# Tuning a minibinder against a DUF4325 protein

A proline sits at the end of a loop, just ahead of two serines that open a helix. It marks a site on the DUF4325 domain-containing protein from Pseudomonadota, which also offers an arginine-bearing loop and a helix mixing greasy and charged side chains.

The target, possibly one domain of the full protein: MTVAQRNRVRTINILNEFSRTPGGRYYTDGPASGQKFREEVLIPALAENDHLTIEMDGTRGYPSSFLEEAFGGLVREMKWSREEFQRRITLRASPDFSIYISDINFHVSKASDGGRR

The starting 89-residue minibinder: MTLRELIAIIRRIAPFMIPSDREDVEEAAEKYENGDDDADQYLIRAFRQAGLYADDVDPALRDAYEGLYDVFRPFENDEEGFKRYVASQ

This is the structural model for those sequences.
């Protein structure tokens, strides 16, 4: 086995691998929802990799509902602390897209804060 | 234009959003109405989200949308400034 098997890192480019127009929270909201991104992209990639880098640039932007369901929902489902999220996921964006990183961090903090109970 | 008037405008625009985005608008409004300390964080995200619908807003609502965005634009990337704005309302 190669070094890659022991410390697997994968980059996910949302524009190229998911949608130019992410939108909606649930599967029923449209073809590129936060639930779909979490269930079909993030969770499978986390099962195969120790760390994911998420490249956010190039889309039309991200509704807050998409980001909350994809990333807040991830934290709730995995029962992660904010620190666990940071160990497994790096968010990458240009300055123009940095507000979406701020949105994700807010949603992750709320989903992990005080527990899910 | 007051924050309550901005919230009223976003609620008029919300029917043209997908259902779950409408829910986010109502959550933010409820946080503000309840006086929750973090209401500004929910409101700024609801207003940012509404910005993604600019091309989808019914022409009849275009003036209301522009009025909201004229007030909100300075704060879109300034969370601390928006927090102070909300506190001043």
């Amino acid at each position: 086995m190669t070094v890659a098997q022991r410390n697997r890192v994968r980059t996910i480019n949302i524009l190229n691998e998911f949608s130019r127009t992410p939108g909606g929270r649930y599967y029923t909201d449209g073809p590129a929802s936060g639930q779909k991104f979490r269930e079909e992209v993030l969770i499978p990639a986390l099962a195969e990799n120790d760390h994911l880098t998420i490249e956010m640039d190039g889309t039309r932007g991200y509704p807050s509902s998409f980001l909350e369901e994809a990333f807040g929902g991830l934290v709730r489902e995995m029962k992660w602390s904010r620190e666990e999220f940071q160990r497994r996921i790096t968010l990458r964006a240009s300055p123009d897209f940095s507000i979406y990183i701020s949105d994700i961090n807010f949603h992750v903090s709320k989903a992990s804060d005080g527990g899910r109970r | 234009m007051t924050l309550r008037e901005l919230i009223a405008i976003i609620r008029r625009i919300a029917p043209f959003m997908i259902p779950s985005d409408r829910e986010d608008v109502e959550e933010a409004a409820e946080k503000y109405e309840n006086g929750d300390d973090d209401a500004d964080q929910y409101l700024i995200r609801a207003f940012r989200q509404a910005g993604l619908y600019a091309d989808d807003v019914d022409p009849a609502l275009r003036d209301a949308y522009e009025g909201l965005y004229d007030v909100f634009r300075p704060f879109e990337n300034d969370e601390e400034g928006f927090k102070r704005y909300v506190a001043s309302q």

All structures and binding outcomes here came from a structure prediction model, and none was measured.

At the start, the binder's second helix presented S20, D21 and D24 to target R25, D29 and S65. Its third helix reached from target F106, D103 and I99 to the loop containing the proline, P63. Each design mutated the running best binder and was compared with it.

## Design 1: S20Y+D24Y+N77M

S20Y+D24Y+N77M made the binder far less likely to bind, by the model. Binder S20 had hydrogen-bonded to target R25 and D29, D24 had formed a salt bridge with target R25, and N77 had rested against target I99. The mutant could not be placed reliably. Swapping small polar residues for bulky rings may have been responsible, but no mutation was isolated.

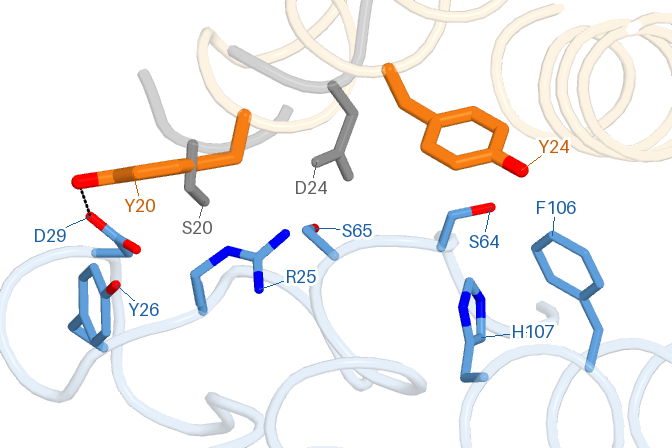
S20Y+D24Y near target R25, D29 and S65, with old side chains gray, new ones orange and target residues blue. Here and below, any dashes link polar atoms that lie close in one sampled model; the description keeps to bonds found in a majority of the models.

## Design 2: E76L

The model judged E76L more likely to bind, and it became the running best. In the binder's fourth helix, glutamate and leucine alike only grazed target I99. Elsewhere, binder L52 lost a backbone hydrogen bond to target R60. Leucine may be a better neighbor for a greasy isoleucine, though the contacts did not explain the gain.

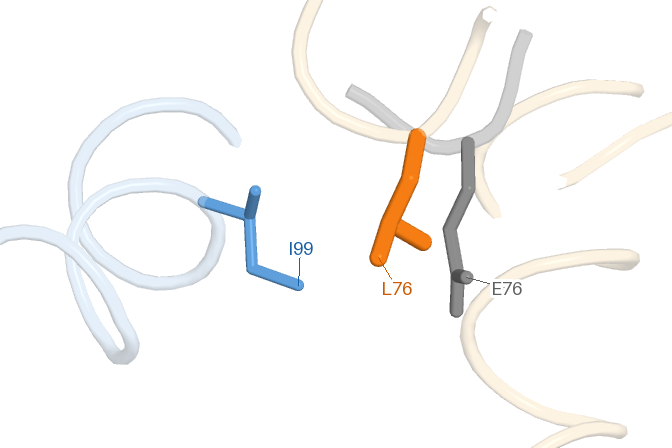
E76L beside target I99.

## Design 3: Q49I

With Q49I, predicted binding became much less likely. From the third helix, binder Q49 had leaned on target P63 and hydrogen-bonded to the backbone of S64 and S65. The isoleucine version had no dependable placement. Isoleucine branches right next to the backbone, and probably lacked the reach and flexibility this spot needed.

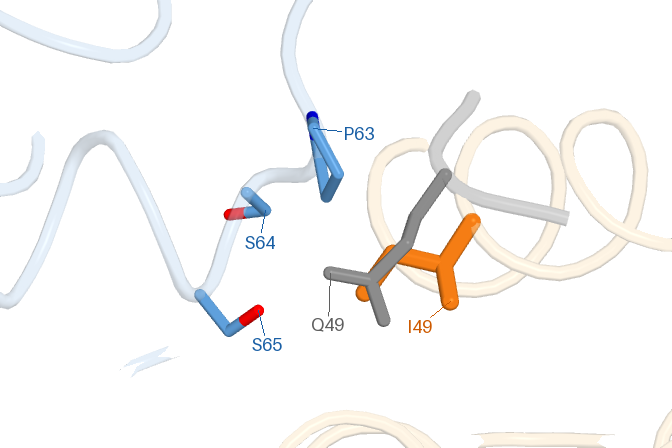
Q49I laid onto the earlier design's pose, with target P63, S64 and S65.

## Design 4: D24L+R45T+N77Y

D24L+R45T+N77Y was far less likely to bind, according to the model, which found no convincing complex. The mutations removed the salt bridges from binder D24 to target R25 and from binder R45 to target D103, and enlarged the residue beside target I99. Losing charge pairing on both helices was a plausible cause.

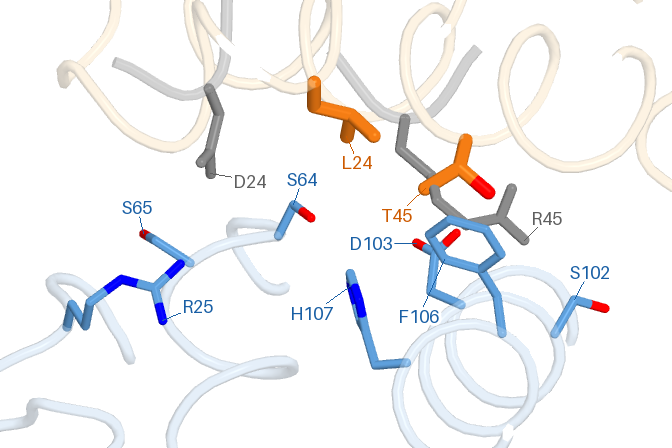
R45T+D24L with target R25, S102, D103 and F106.

## Design 5: R45Y

R45Y alone left the design much less likely to bind in the prediction. The binder's arginine had lain against target F106, hydrogen-bonded to S102 and paired with D103. Tyrosine touched target S64, D103, F106 and H107 but made none of those polar bonds, and binder E79 lost its hydrogen bond to target S102. Surface contact apparently could not replace the charged group.

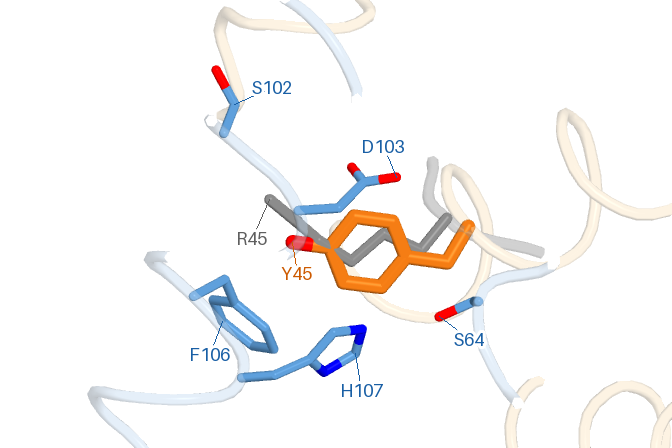
R45Y among target S64, S102, D103, F106 and H107.

## Design 6: L3V+I18N+Q49M

L3V+I18N+Q49M was far more likely to bind, by the model, and all three joined E76L in the running best. Binder M49 stayed against target P63 while giving up glutamine's hydrogen bonds. In a binder loop, N18 kept contact with target D29 but not G24, and position 3 had no lasting contact before or after.

Binder S20 gained a backbone hydrogen bond to target D29 and binder L52 settled against target R60, while hydrogen bonds to target S102 were lost. Flexible, unbranched methionine may suit the proline ring where isoleucine did not, but the gain belonged to the trio.

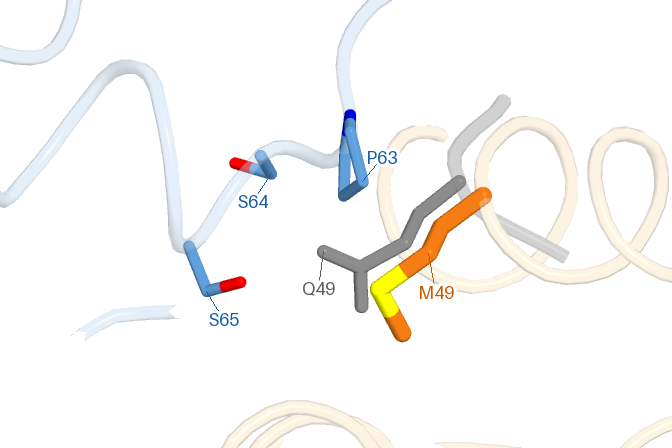
Q49M beside target P63, S64 and S65.

## Design 7: S20Y

On its own, S20Y made binding far less likely in the model. The binder's serine had nestled against target R25 and held D29 through both backbone and side-chain hydrogen bonds. Tyrosine yielded no trustworthy arrangement. It also has a hydroxyl, but its ring probably took too much room and put that group out of position.

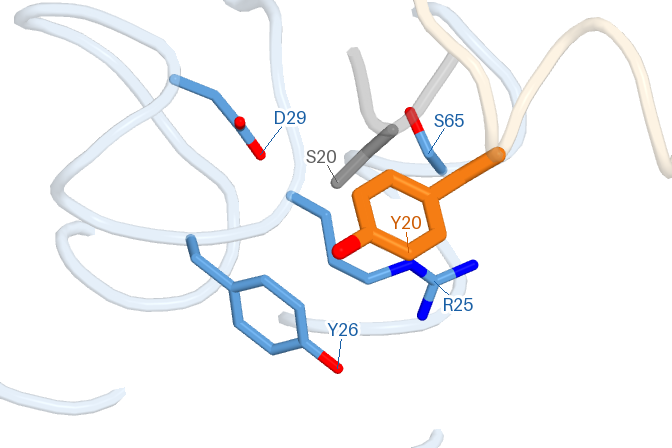
S20Y with target R25, Y26, D29 and S65.

## Design 8: L52I

The model rated L52I much less likely to bind. Isoleucine still lay along the target loop from R60 to P63, but lacked the backbone hydrogen bond to R60 that leucine had by then regained. New contacts, from binder Y53 to target P63 and binder D56 to target R60, did not compensate. The contacts hardly explained so large a drop; leucine's shape may simply fit better.

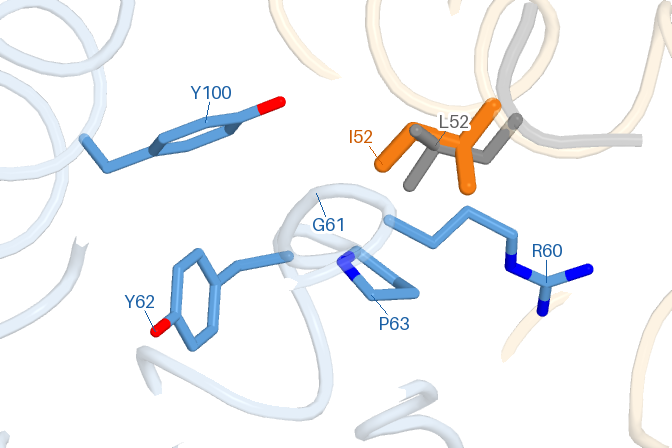
L52I with target R60, G61, Y62 and P63.

## Design 9: N18P+G51A+Y65F

N18P+G51A+Y65F was predicted to be about as likely to bind as the running best, and was not kept. Binder P18 touched target G24 as well as D29, while binder positions 51 and 65 still made no persistent contact. Additions elsewhere, including a salt bridge from binder D56 to target R60, brought no net benefit.

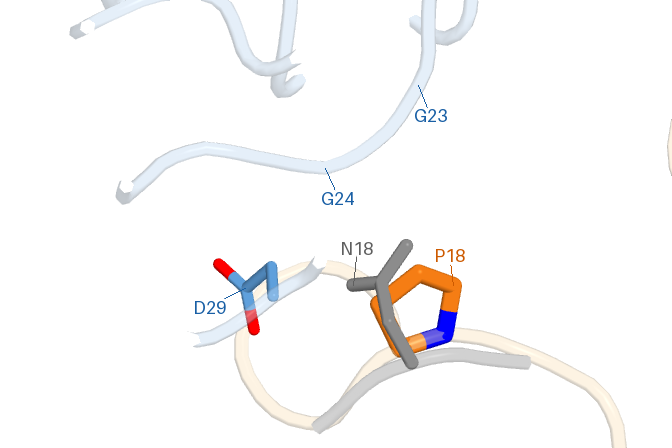
N18P near target G23, G24 and D29.

## Design 10: D21T+R48L

After D21T+R48L, modelled binding was far less likely, with no well-defined complex. Binder D21 had hydrogen-bonded to target S65, and binder R48 had lain against target I99 while forming a salt bridge with D103. Leucine could mimic the greasy stem of arginine but not its charge. Either mutation, or both, could have caused the loss.

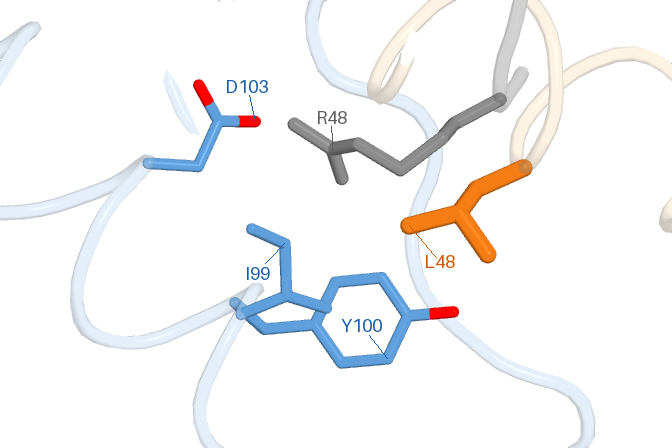
R48L with target I99, Y100 and D103.

## Design 11: D24M+L52E+D55S

D24M+L52E+D55S came out less likely to bind, by the model, and the binder shifted. Its residue 24 left target R25 for F106 and K110. Binder E52 kept only target P63 from leucine's loop contacts and hydrogen-bonded to S64 and S65, plausibly because the start of a helix welcomes negative charge. Binder position 55 remained unengaged. New salt bridges formed, but binder N18 and S20 let go of target D29.

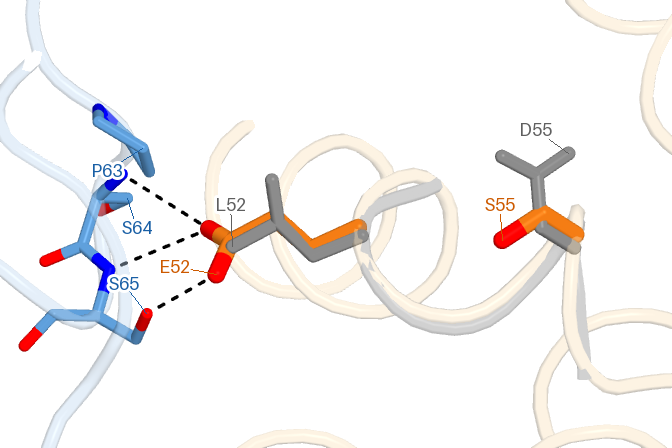
L52E+D55S near target P63, S64 and S65, with the old binder laid onto the new pose.

## Design 12: D36E+D70E

D36E+D70E was more likely to bind in the model's view, and both mutations entered the running best. Each lengthened an acidic binder side chain, one in a loop and one in the fourth helix. Neither position consistently touched the target before or after, so the contacts offered no explanation.

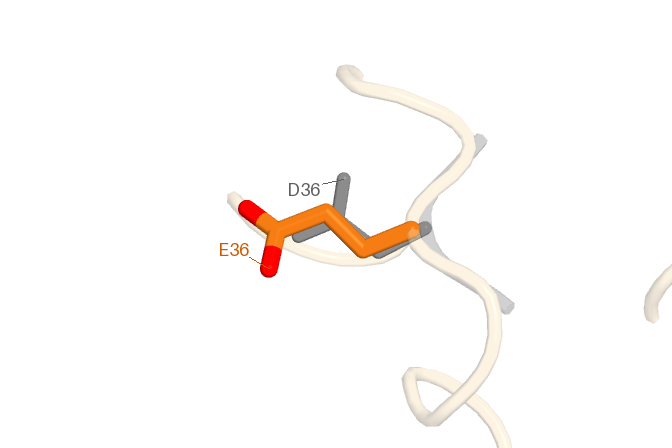
D36E, with no target residue close enough to be drawn.

## Design 13: L52Y

L52Y made the design far less likely to bind, as predicted. Tyrosine reached the backbone of target P22 with a hydrogen bond, and the intermittent backbone bond to target R60 returned. However, contact with target Y62 disappeared, as did the backbone bond from binder S20 to target D29. The larger ring may have disturbed the seating of both helices.

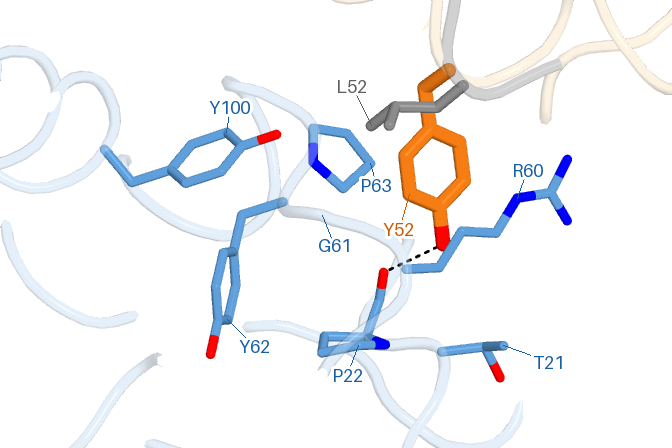
L52Y with target P22, R60, G61, Y62 and P63.

## Design 14: D21N+M49I

By the model, D21N+M49I was much less likely to bind, and its position on the target was uncertain. Asparagine removed the charge from the binder's partner for target S65, while isoleucine replaced the methionine against target P63. Isoleucine here had already been costly alone, so the effect of D21N remained unclear.

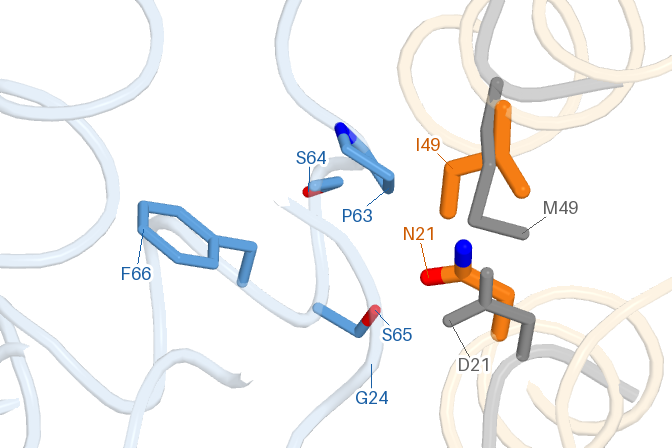
M49I+D21N laid onto the earlier design's pose, with target G24, P63, S64 and S65.

## Design 15: D21K

Binding was computed to be far less likely with D21K. The binder's aspartate had accepted a hydrogen bond from target S65, and the lysine version found no reliable placement. A long, positive side chain cannot fill that role, and probably suited the partially positive start of the target helix poorly.

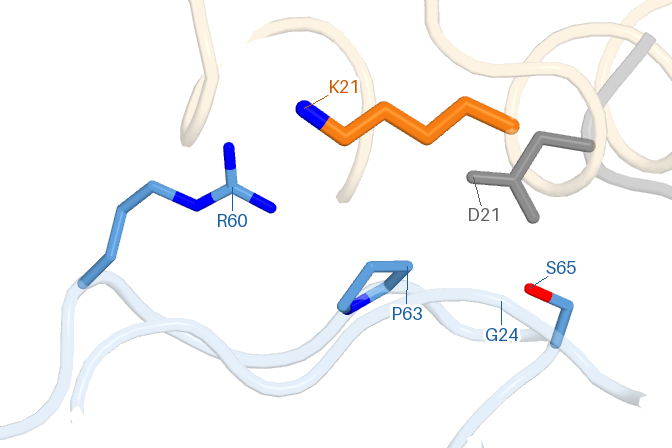
D21K laid onto the earlier design's pose, with target G24, R60, P63 and S65.

## Design 16: R45L+M49I

R45L+M49I was far less likely to bind, by the model, and gave no credible complex. Binder R45 had engaged target D103 and F106, and binder M49 had covered target P63. Losing the salt bridge while shortening the proline's partner probably combined the problems seen with R45Y and Q49I.

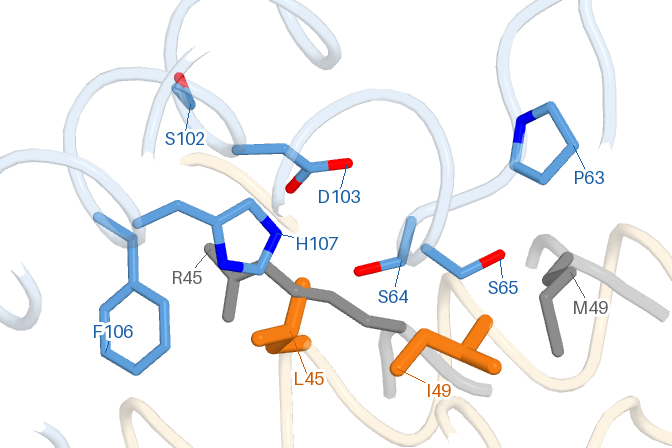
R45L+M49I with target P63, S65, D103 and F106.

## The overall best: L3V+I18N+D36E+Q49M+D70E+E76L

Design 12 was the overall best. The model found it far more likely to bind than the start and was confident in its interface.

Its sequence: MTVRELIAIIRRIAPFMNPSDREDVEEAAEKYENGEDDADQYLIRAFRMAGLYADDVDPALRDAYEGLYEVFRPFLNDEEGFKRYVASQ

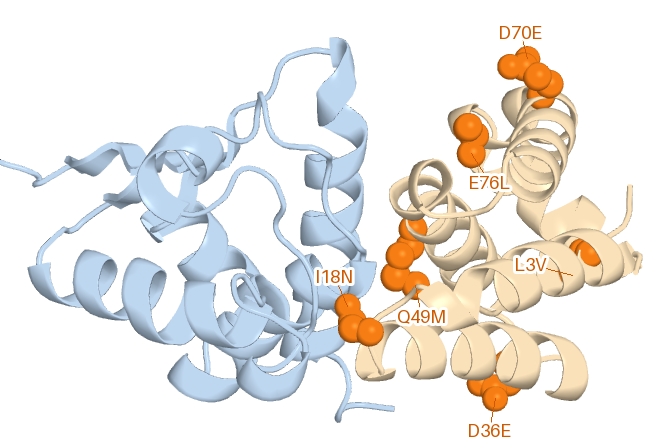
The whole final complex, with the target pale blue, the binder pale orange and side chains that differ from the start as orange spheres.

## What this target wants from a binder

On the binder's second helix, the predictions favored small polar and acidic side chains: S20 for target D29, D21 for target S65 and D24 for target R25. Position 24 was only ever mutated alongside others, so its case was weaker.

On the third helix, they favored a flexible, unbranched residue at 49, such as methionine, against target P63, and leucine at 52 along the target's R60–P63 loop. Binder R45 and R48 paired with target D103, with clearer evidence for R45. Binder Q41 and Y42 against target F106, and binder D38 opposite target K110, completed the interface but went untested.

The predictions argued against a bulky ring at binder position 20, lysine at 21, loss of arginine at 45, isoleucine at 49, and isoleucine or tyrosine at 52. Extra contacts alone did not make predicted binding more likely; preserving charge pairs and side-chain shape appeared to matter more.